Side chain substitutions in a minibinder against a DUF7793 protein

The surface this binder covers on its target, a DUF7793 domain-containing protein from Flavobacteriaceae, is assembled from loops, helical segments and the C-terminal end of the chain. It mixes aromatic and aliphatic side chains with polar and charged ones. The binder has 63 residues, with two helices joined by a loop.

Target sequence: MENNKKCNKAKFWLDQDILFCKFKKGQCTKKFREEFSEDYVKTISSLSGDSYFPLLVDLRALKAKQAFAVIQVIANNSELRSVILCKSFVVRSLYIRFVLLALGGIYDPIIPNKIYKNYNKAISYSLETNQFFNALS

Starting binder sequence: MSEAERARERRDLRQLKYIRVALTDFLRRAEAGGGRSAEDVAFSRRALAEVERQIEEARARLA

Predicted complex (target, then binder):
Amino acid sequence: MENNKKCNKAKFWLDQDILFCKFKKGQCTKKFREEFSEDYVKTISSLSGDSYFPLLVDLRALKAKQAFAVIQVIANNSELRSVILCKSFVVRSLYIRFVLLALGGIYDPIIPNKIYKNYNKAISYSLETNQFFNALS
Amino acid sequence: MSEAERARERRDLRQLKYIRVALTDFLRRAEAGGGRSAEDVAFSRRALAEVERQIEEARARLA
């Protein structure tokens, strides 16, 4: 197992000007917040280079509690504000949205956090974000 | 400034304009309907003011 004090292994790639981060089945470590700032943000920054792209985080392989924990860390991370345009989280159940609202949410006034059950809607939102961003001059 | 630096500066300016739209939309909705804490609104007003300053500074550098 590759979860050595890190969250589940996540695969990163860039496709259609969208940064994808897909989490594998497993459990987050207690140190995921630190791992995210030290490792994940660096990887995302490297893939984005001199550009700004939407981030799409696929959490469908995680159970609800693990997905919730990951969303809390990623959505509230301030370092991403200078790297990406928005954050879309794809989850198996919208129960996560209800729990997050009850606990004060995952609001970021600078880059939006969106939660989707439908993967294609997350893709559409990301593509629309790119179109809007590229139309600004 | 080099052409590469100018290109990066233009992309950063575009990102600032993108953020300005988001903050402006948030504040408009919060003032019209509420549902956000006074702390979130105050943070967003400060962020918008800072973004406006950075936009003007970037425009000056690109002039």
């Amino acid at each position: 197992m590759e979860n050595n004090k890190k969250c589940n292994k996540a695969k990163f790639w860039l496709d259609q000007d969208i940064l994808f981060c897909k989490f594998k089945k497993g459990q987050c470590t207690k140190k995921f917040r630190e791992e995210f700032s030290e490792d994940y943000v660096k990887t995302i920054s490297s893939l984005s280079g001199d550009s700004y792209f939407p981030l799409l985080v696929d959490l469908r392989a995680l159970k609800a509690k693990q997905a919730f924990a990951v969303i809390q860390v990623i959505a509230n991370n301030s370092e991403l504000r200078s790297v990406i345009l928005c954050k879309s989280f794809v989850v198996r159940s919208l129960y996560i949205r209800f729990v997050l609202l009850a606990l004060g949410g995952i609001y970021d006034p600078i880059i939006p956090n969106k939660i989707y059950k439908n993967y294609n809607k997350a893709i559409s939102y990301s593509l629309e974000t790119n179109q809007f961003f590229n139309a600004l001059s | 400034m080099s052409e590469a630096e100018r290109a990066r500066e233009r992309r950063d300016l575009r990102q600032l304009k993108y953020i300005r739209v988001a903050l402006t939309d948030f504040l408009r909705r919060a003032e019209a309907g509420g549902g956000r804490s006074a702390e979130d609104v105050a943070f967003s007003r400060r962020a918008l003011a800072e973004v406006e300053r950075q936009i003007e500074e970037a425009r000056a550098r690109l002039a």

All the structures and binding effects described here come from computation, and none has been measured. Each candidate makes one substitution in the best design so far, which at first is the starting sequence.

The first candidate changes binder aspartate 12 to phenylalanine. The aspartate, on the first helix, hydrogen bonds to the target's Tyr52. Next to the starting design, the variant is predicted to bind about equally well. The hydrogen bond is gone and the ring only grazes Tyr52, which suggests that the bond contributes little here. Asp12 stays.

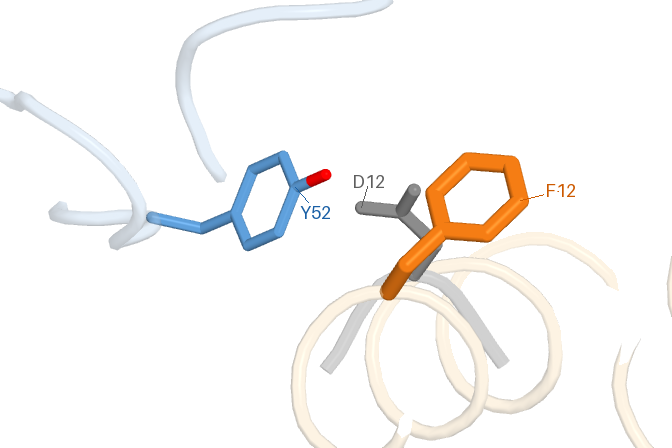
Aspartate 12 to phenylalanine, with the old side chain in gray, the new one in orange and the target's Tyr52 in blue. In every panel, a dashed line is a polar contact in that particular model; a bond that most other predictions lack is treated as absent in the text.

On the same helix, binder Arg14 lies against target Phe133 and hydrogen bonds to the backbone of Leu136. Changing arginine 14 to tryptophan probably gives a worse binder, according to the prediction. The variant cannot be placed on the target with confidence, so there are no new contacts to explain the result. The arginine is kept.

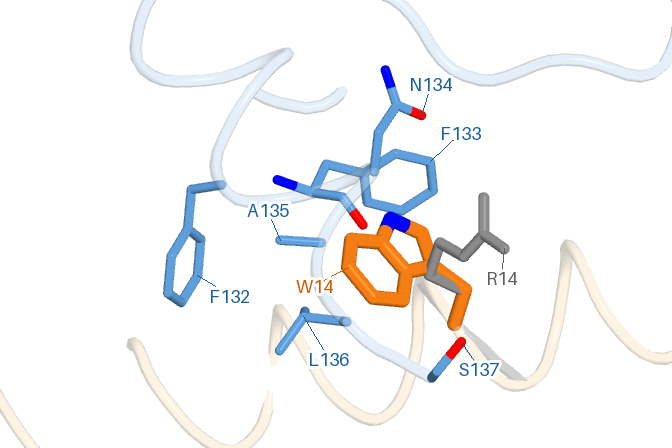
Arginine 14 to tryptophan, overlaid on the earlier design's pose, with target residues Phe132 through Ser137.

Next comes glutamine 15 to phenylalanine. This first-helix glutamine rests against the target's Tyr52 and Phe133 and hydrogen bonds to the backbone of Arg81. The substitution is predicted to make the binder far tighter. Phe15 gives up the hydrogen bond, keeps both aromatic neighbours and adds target Ser82 and Leu85, while binder Phe43 picks up target Arg81. A nonpolar ring probably fills this largely hydrophobic site better than an amide can. This becomes the best design so far.

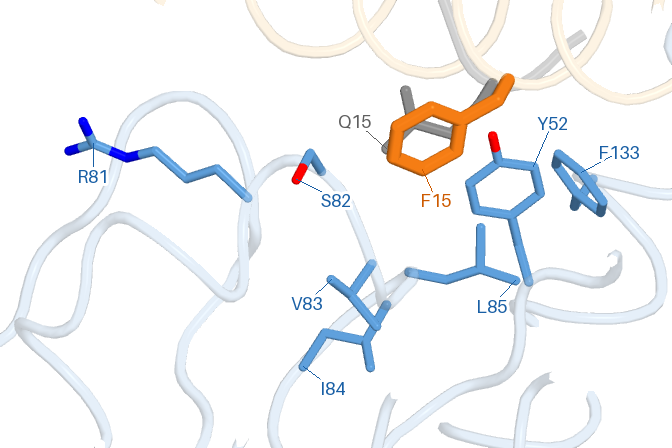
Glutamine 15 to phenylalanine among target Tyr52, Arg81, Ser82, Leu85 and Phe133.

With Phe15 in place, aspartate 12 to phenylalanine is tried again, replacing the same hydrogen bond partner of target Tyr52. Next to the best design so far, this variant is predicted to bind better, and Phe12 is carried forward. The ring still only brushes Tyr52, so the contacts do not explain the gain. Its effect appears to depend on the residue at position 15, one helical turn away.

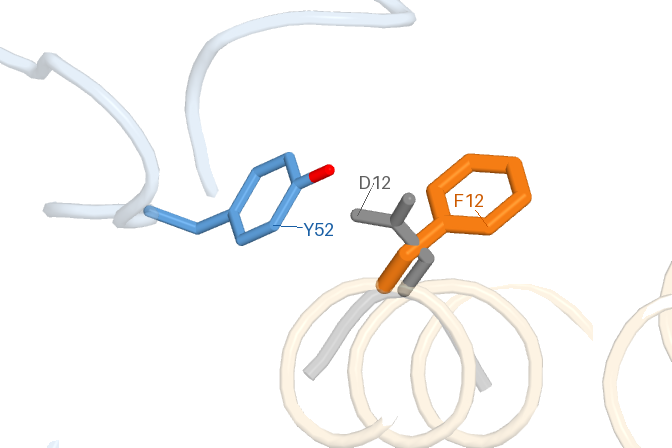
Aspartate 12 to phenylalanine beside target Tyr52.

On the binder's second helix, aspartate 40 to glutamate lengthens a side chain that has no lasting contact with the target. The prediction is that this is probably a neutral change. The extra methylene lets Glu40 reach target Tyr107, but that contact seems to be worth little, and the substitution is not kept.

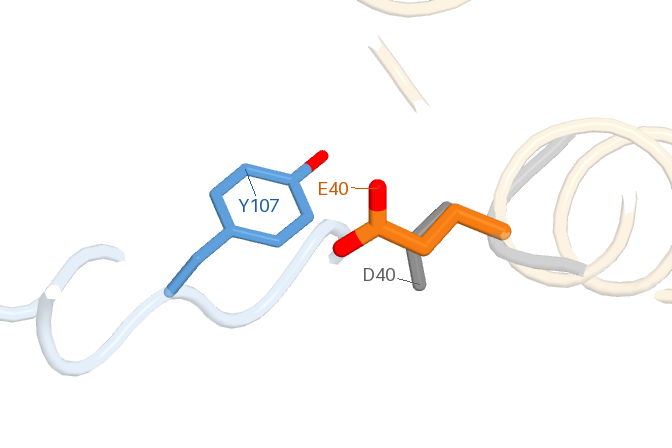
Aspartate 40 to glutamate beside target Tyr107.

Arginine 14 to proline replaces a residue that now lies along the target's Phe133, Asn134 and Leu136. The modelled result is a far looser binder, and Arg14 stays. No reliable bound structure emerges. Proline lacks the backbone amide hydrogen that a helix needs, so it may distort the first helix as well as removing the arginine's contacts.

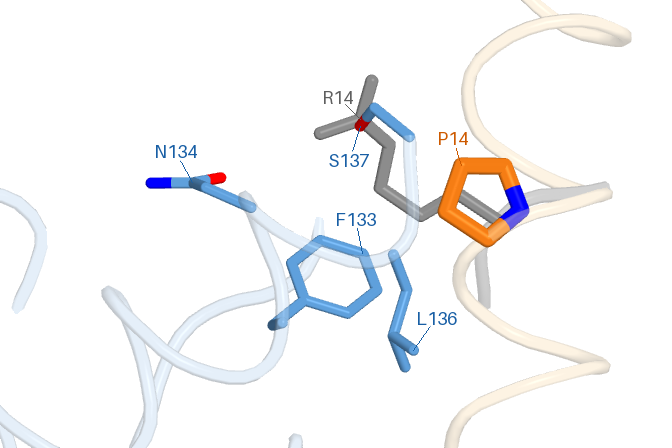
Arginine 14 to proline with target Phe133, Asn134, Leu136 and Ser137.

Phenylalanine 15 to tryptophan enlarges the ring that sits among target Tyr52, Ser82, Leu85 and Phe133. Compared with the best design so far, the variant is expected to bind worse. Trp15 keeps the other neighbours but loses Leu85, as though the larger indole cannot settle as deeply into the site. Phe15 is retained.

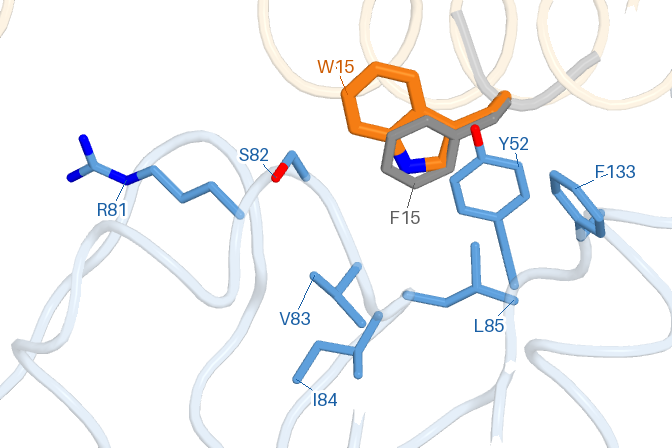
Phenylalanine 15 to tryptophan among target Tyr52, Ser82, Leu85 and Phe133.

A turn further along, binder Tyr18 hydrogen bonds to the backbone of target Leu85 and nestles against Leu85, Thr129, Phe132, Phe133 and Leu136. Changing tyrosine 18 to leucine gives what is predicted to be a far worse binder. Leucine keeps the hydrophobic neighbours but loses Thr129 and the hydrogen bond, and an added contact between binder Leu23 and target Pro109 does not compensate. The site seems to need tyrosine's reach and its hydroxyl, although this candidate cannot separate the two. Tyr18 stays.

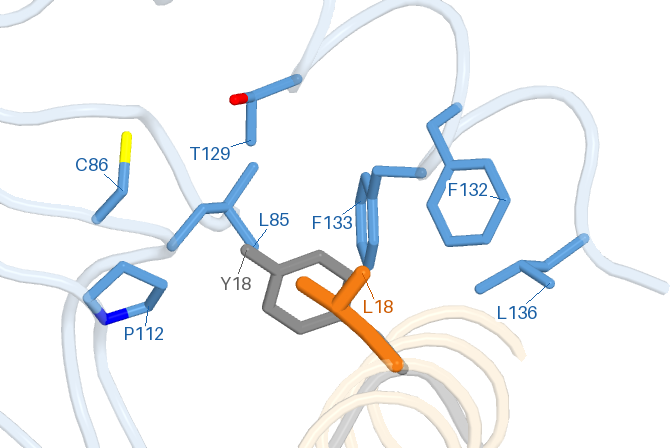
Tyrosine 18 to leucine among target Leu85, Thr129, Phe132, Phe133 and Leu136.

Phenylalanine 15 to arginine puts a charged side chain where the ring meets target Tyr52, Ser82, Leu85 and Phe133. By the computed comparison, this likely makes the binder looser, and it is set aside. Arg15 behaves much as the glutamine did, touching Tyr52 and Phe133 and bonding to the Arg81 backbone while missing Ser82 and Leu85. Binder Tyr18 also loses target Leu136. That backbone bond looks like a poor exchange for close nonpolar packing.

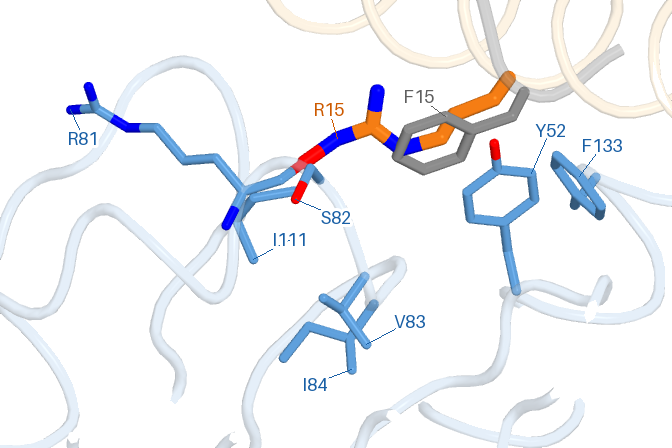
Phenylalanine 15 to arginine among target Tyr52, Arg81, Ser82 and Phe133.

Near the start of the first helix, arginine 8 to tyrosine replaces a residue that leans on target Asp50 and forms a salt bridge with it. The variant is predicted to bind worse than the best design so far. Tyr8 still touches Asp50 but offers no positive charge, the likely reason for the loss. Arg8 is kept.

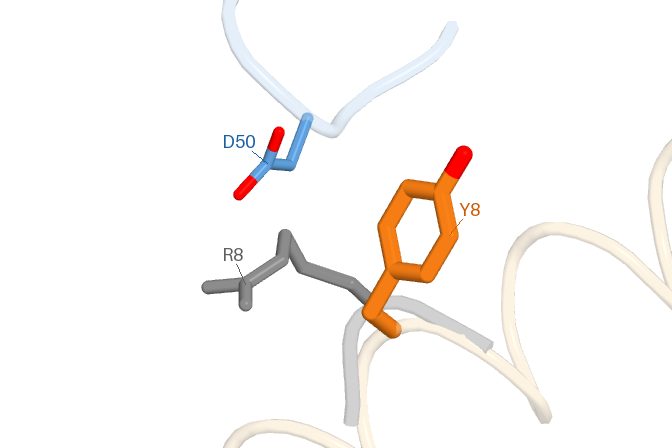
Arginine 8 to tyrosine beside target Asp50.

Alanine 22 to asparagine alters a first-helix position that only just reaches target Ile110. The calculation marks this as probably a better binder. Asn22 hydrogen bonds to the backbone of Ile110, and neighbouring binder Leu23 comes against target Pro109. Loops often leave backbone groups unpaired, and the short amide seems well placed to satisfy one. Asn22 joins Phe12 and Phe15 in the best design so far.

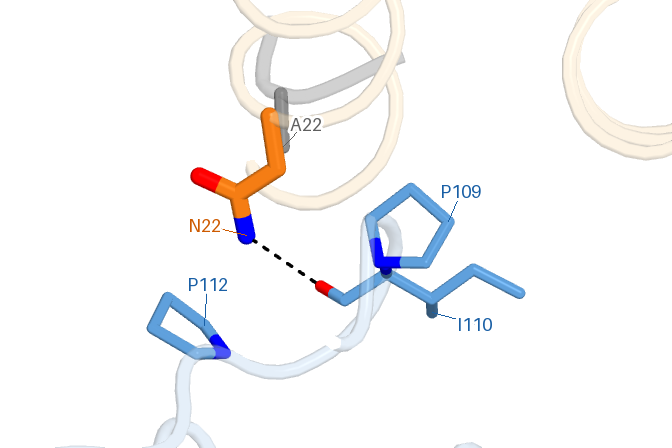
Alanine 22 to asparagine with target Pro109, Ile110 and Pro112.

In this design binder Arg14 rests on target Phe133 and hydrogen bonds to the backbones of Asn134 and Leu136. Changing arginine 14 to tyrosine is expected to loosen binding, so the arginine remains. Tyr14 touches Phe133 and Ser137 but makes neither bond. Binder Lys17 also loses its hold on target Ser137, as does binder Phe26 on target Tyr107. Together with the tryptophan and proline results, this suggests that the target's tail prefers a long, flexible hydrogen bond donor.

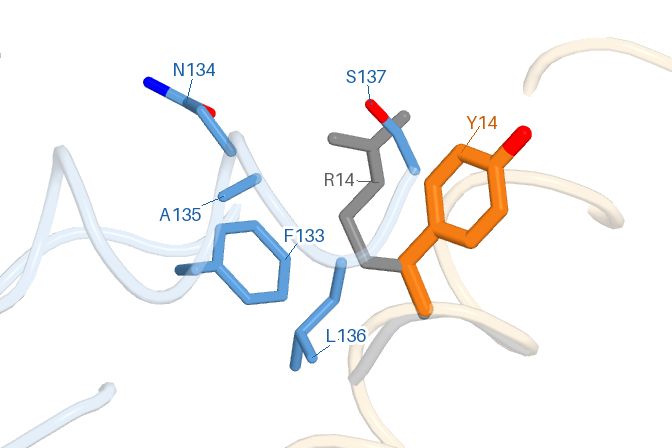
Arginine 14 to tyrosine with target residues Phe133 through Ser137.

In the loop between the binder's helices, arginine 36 to isoleucine replaces a side chain lying against target Tyr107. Next to the best design so far, the variant is predicted to bind about equally well, and it is not adopted. Ile36 makes no persistent contact with the target, so the arginine's contact appears dispensable.

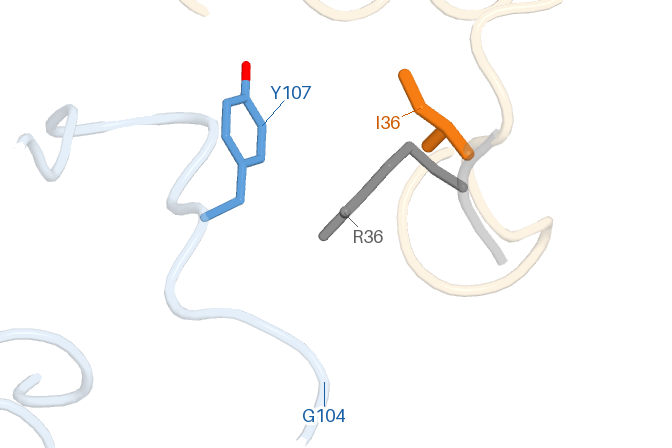
Arginine 36 to isoleucine with target Gly104 and Tyr107.

Arginine 36 to serine swaps the same neighbour of target Tyr107 for a small polar residue. This is computed to be a roughly neutral change. Serine does not stay in touch with the target either, and with such different residues tolerated, the position probably contributes little. Arg36 stays.

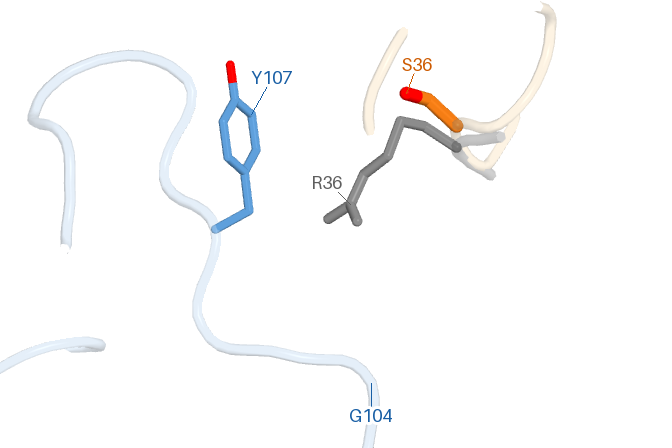
Arginine 36 to serine with target Gly104 and Tyr107.

Back on the first helix, lysine 17 to methionine replaces a residue that touches target Ser137 and hydrogen bonds to its backbone. Predicted binding is neither clearly tighter nor looser. Met17 lies against Leu136 and Ser137, and the added nonpolar contact may offset the lost bond. The lysine is kept.

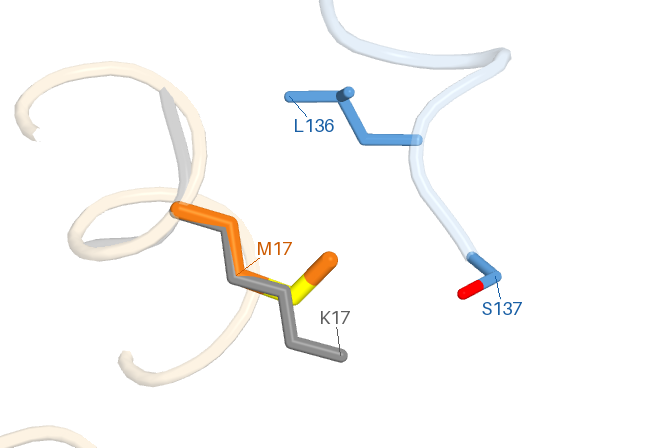
Lysine 17 to methionine beside target Leu136 and Ser137.

Binder Arg11, also on the first helix, sits against target Asp50, forming a salt bridge to its side chain and a hydrogen bond to its backbone. With arginine 11 changed to lysine, the variant is expected to bind about as well as the best design so far. Lys11 leaves Asp50 and hydrogen bonds to target Ser51, perhaps an even trade that keeps a positive charge near this loop. Arg11 remains.

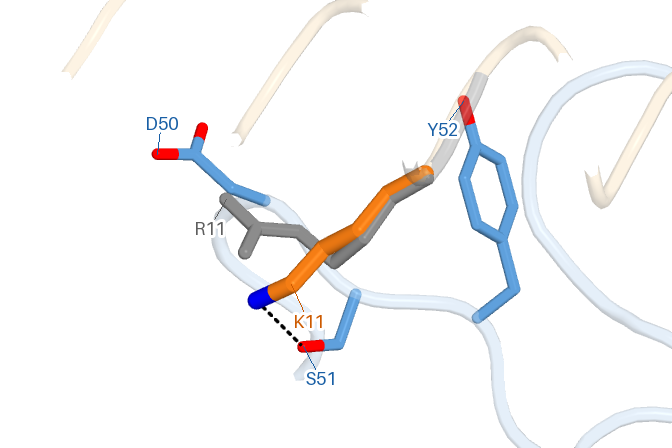
Arginine 11 to lysine with target Asp50, Ser51 and Tyr52.

Phenylalanine 43 to lysine replaces a second-helix ring that covers target Pro109 and Ile110. In the prediction this is probably neutral, and it is not carried forward. Lys43 finds no stable partner, while binder Phe15 gains a contact with target Ile111. The first helix also covers this target loop, which may be why the ring can be spared.

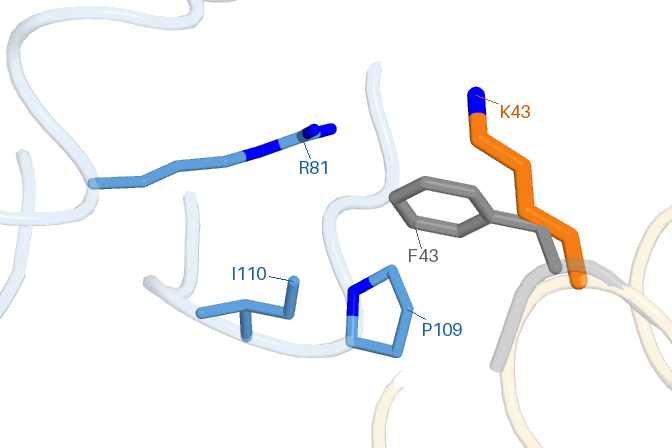
Phenylalanine 43 to lysine with target Arg81, Pro109 and Ile110.

Valine 21 to phenylalanine enlarges a first-helix side chain that touches target Phe132. Relative to the best design so far, modelled binding is likely neither tighter nor looser. Phe21 meets the same partner and finds no other, so the extra bulk seems to add little. Val21 stays.

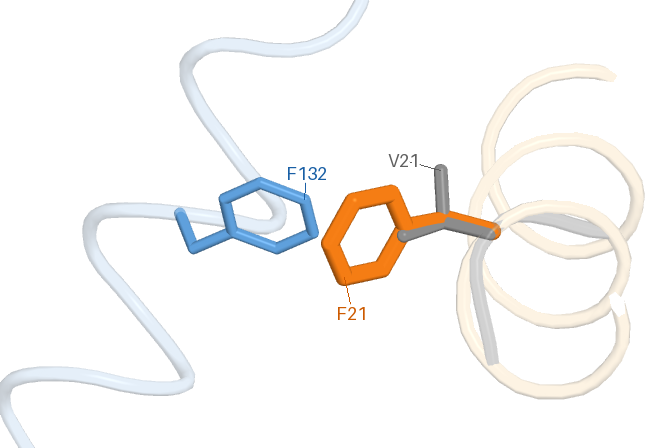
Valine 21 to phenylalanine beside target Phe132.

The best design overall combines aspartate 12 to phenylalanine, glutamine 15 to phenylalanine and alanine 22 to asparagine. It is predicted to bind far better than the start, with a confidently modelled interface.

Final binder sequence: MSEAERARERRFLRFLKYIRVNLTDFLRRAEAGGGRSAEDVAFSRRALAEVERQIEEARARLA

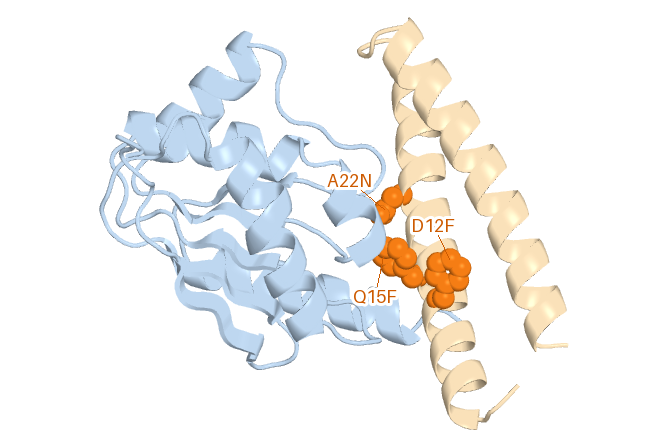
The whole final complex, with the target in pale blue, the binder in pale orange and the side chains that differ from the start as orange spheres.

Against this target, the predictions favor a binder whose first helix carries the interface, centred on two aromatic residues. Position 15 does best with phenylalanine, which reaches target Leu85 as well as Tyr52 and Phe133, where glutamine, arginine and tryptophan all miss Leu85. Position 18 favors tyrosine, which combines broad packing with a bond to the Leu85 backbone. Around them, the favored binder residues are polar: Asn22 for the backbone of target Ile110, Arg14 for the target's tail, and a positively charged Arg8 near target Asp50. Phenylalanine at binder position 12 helps only once Phe15 is present, for no reason visible in the contacts.

Binder positions 11, 17, 21, 36, 40 and 43 tolerate the substitutions tried but gain nothing clear from them. What the predictions disfavor is a polar or oversized residue at 15, a shorter aliphatic one at 18, an aromatic ring in place of arginine at 8 or 14, and proline at 14 within the binding helix.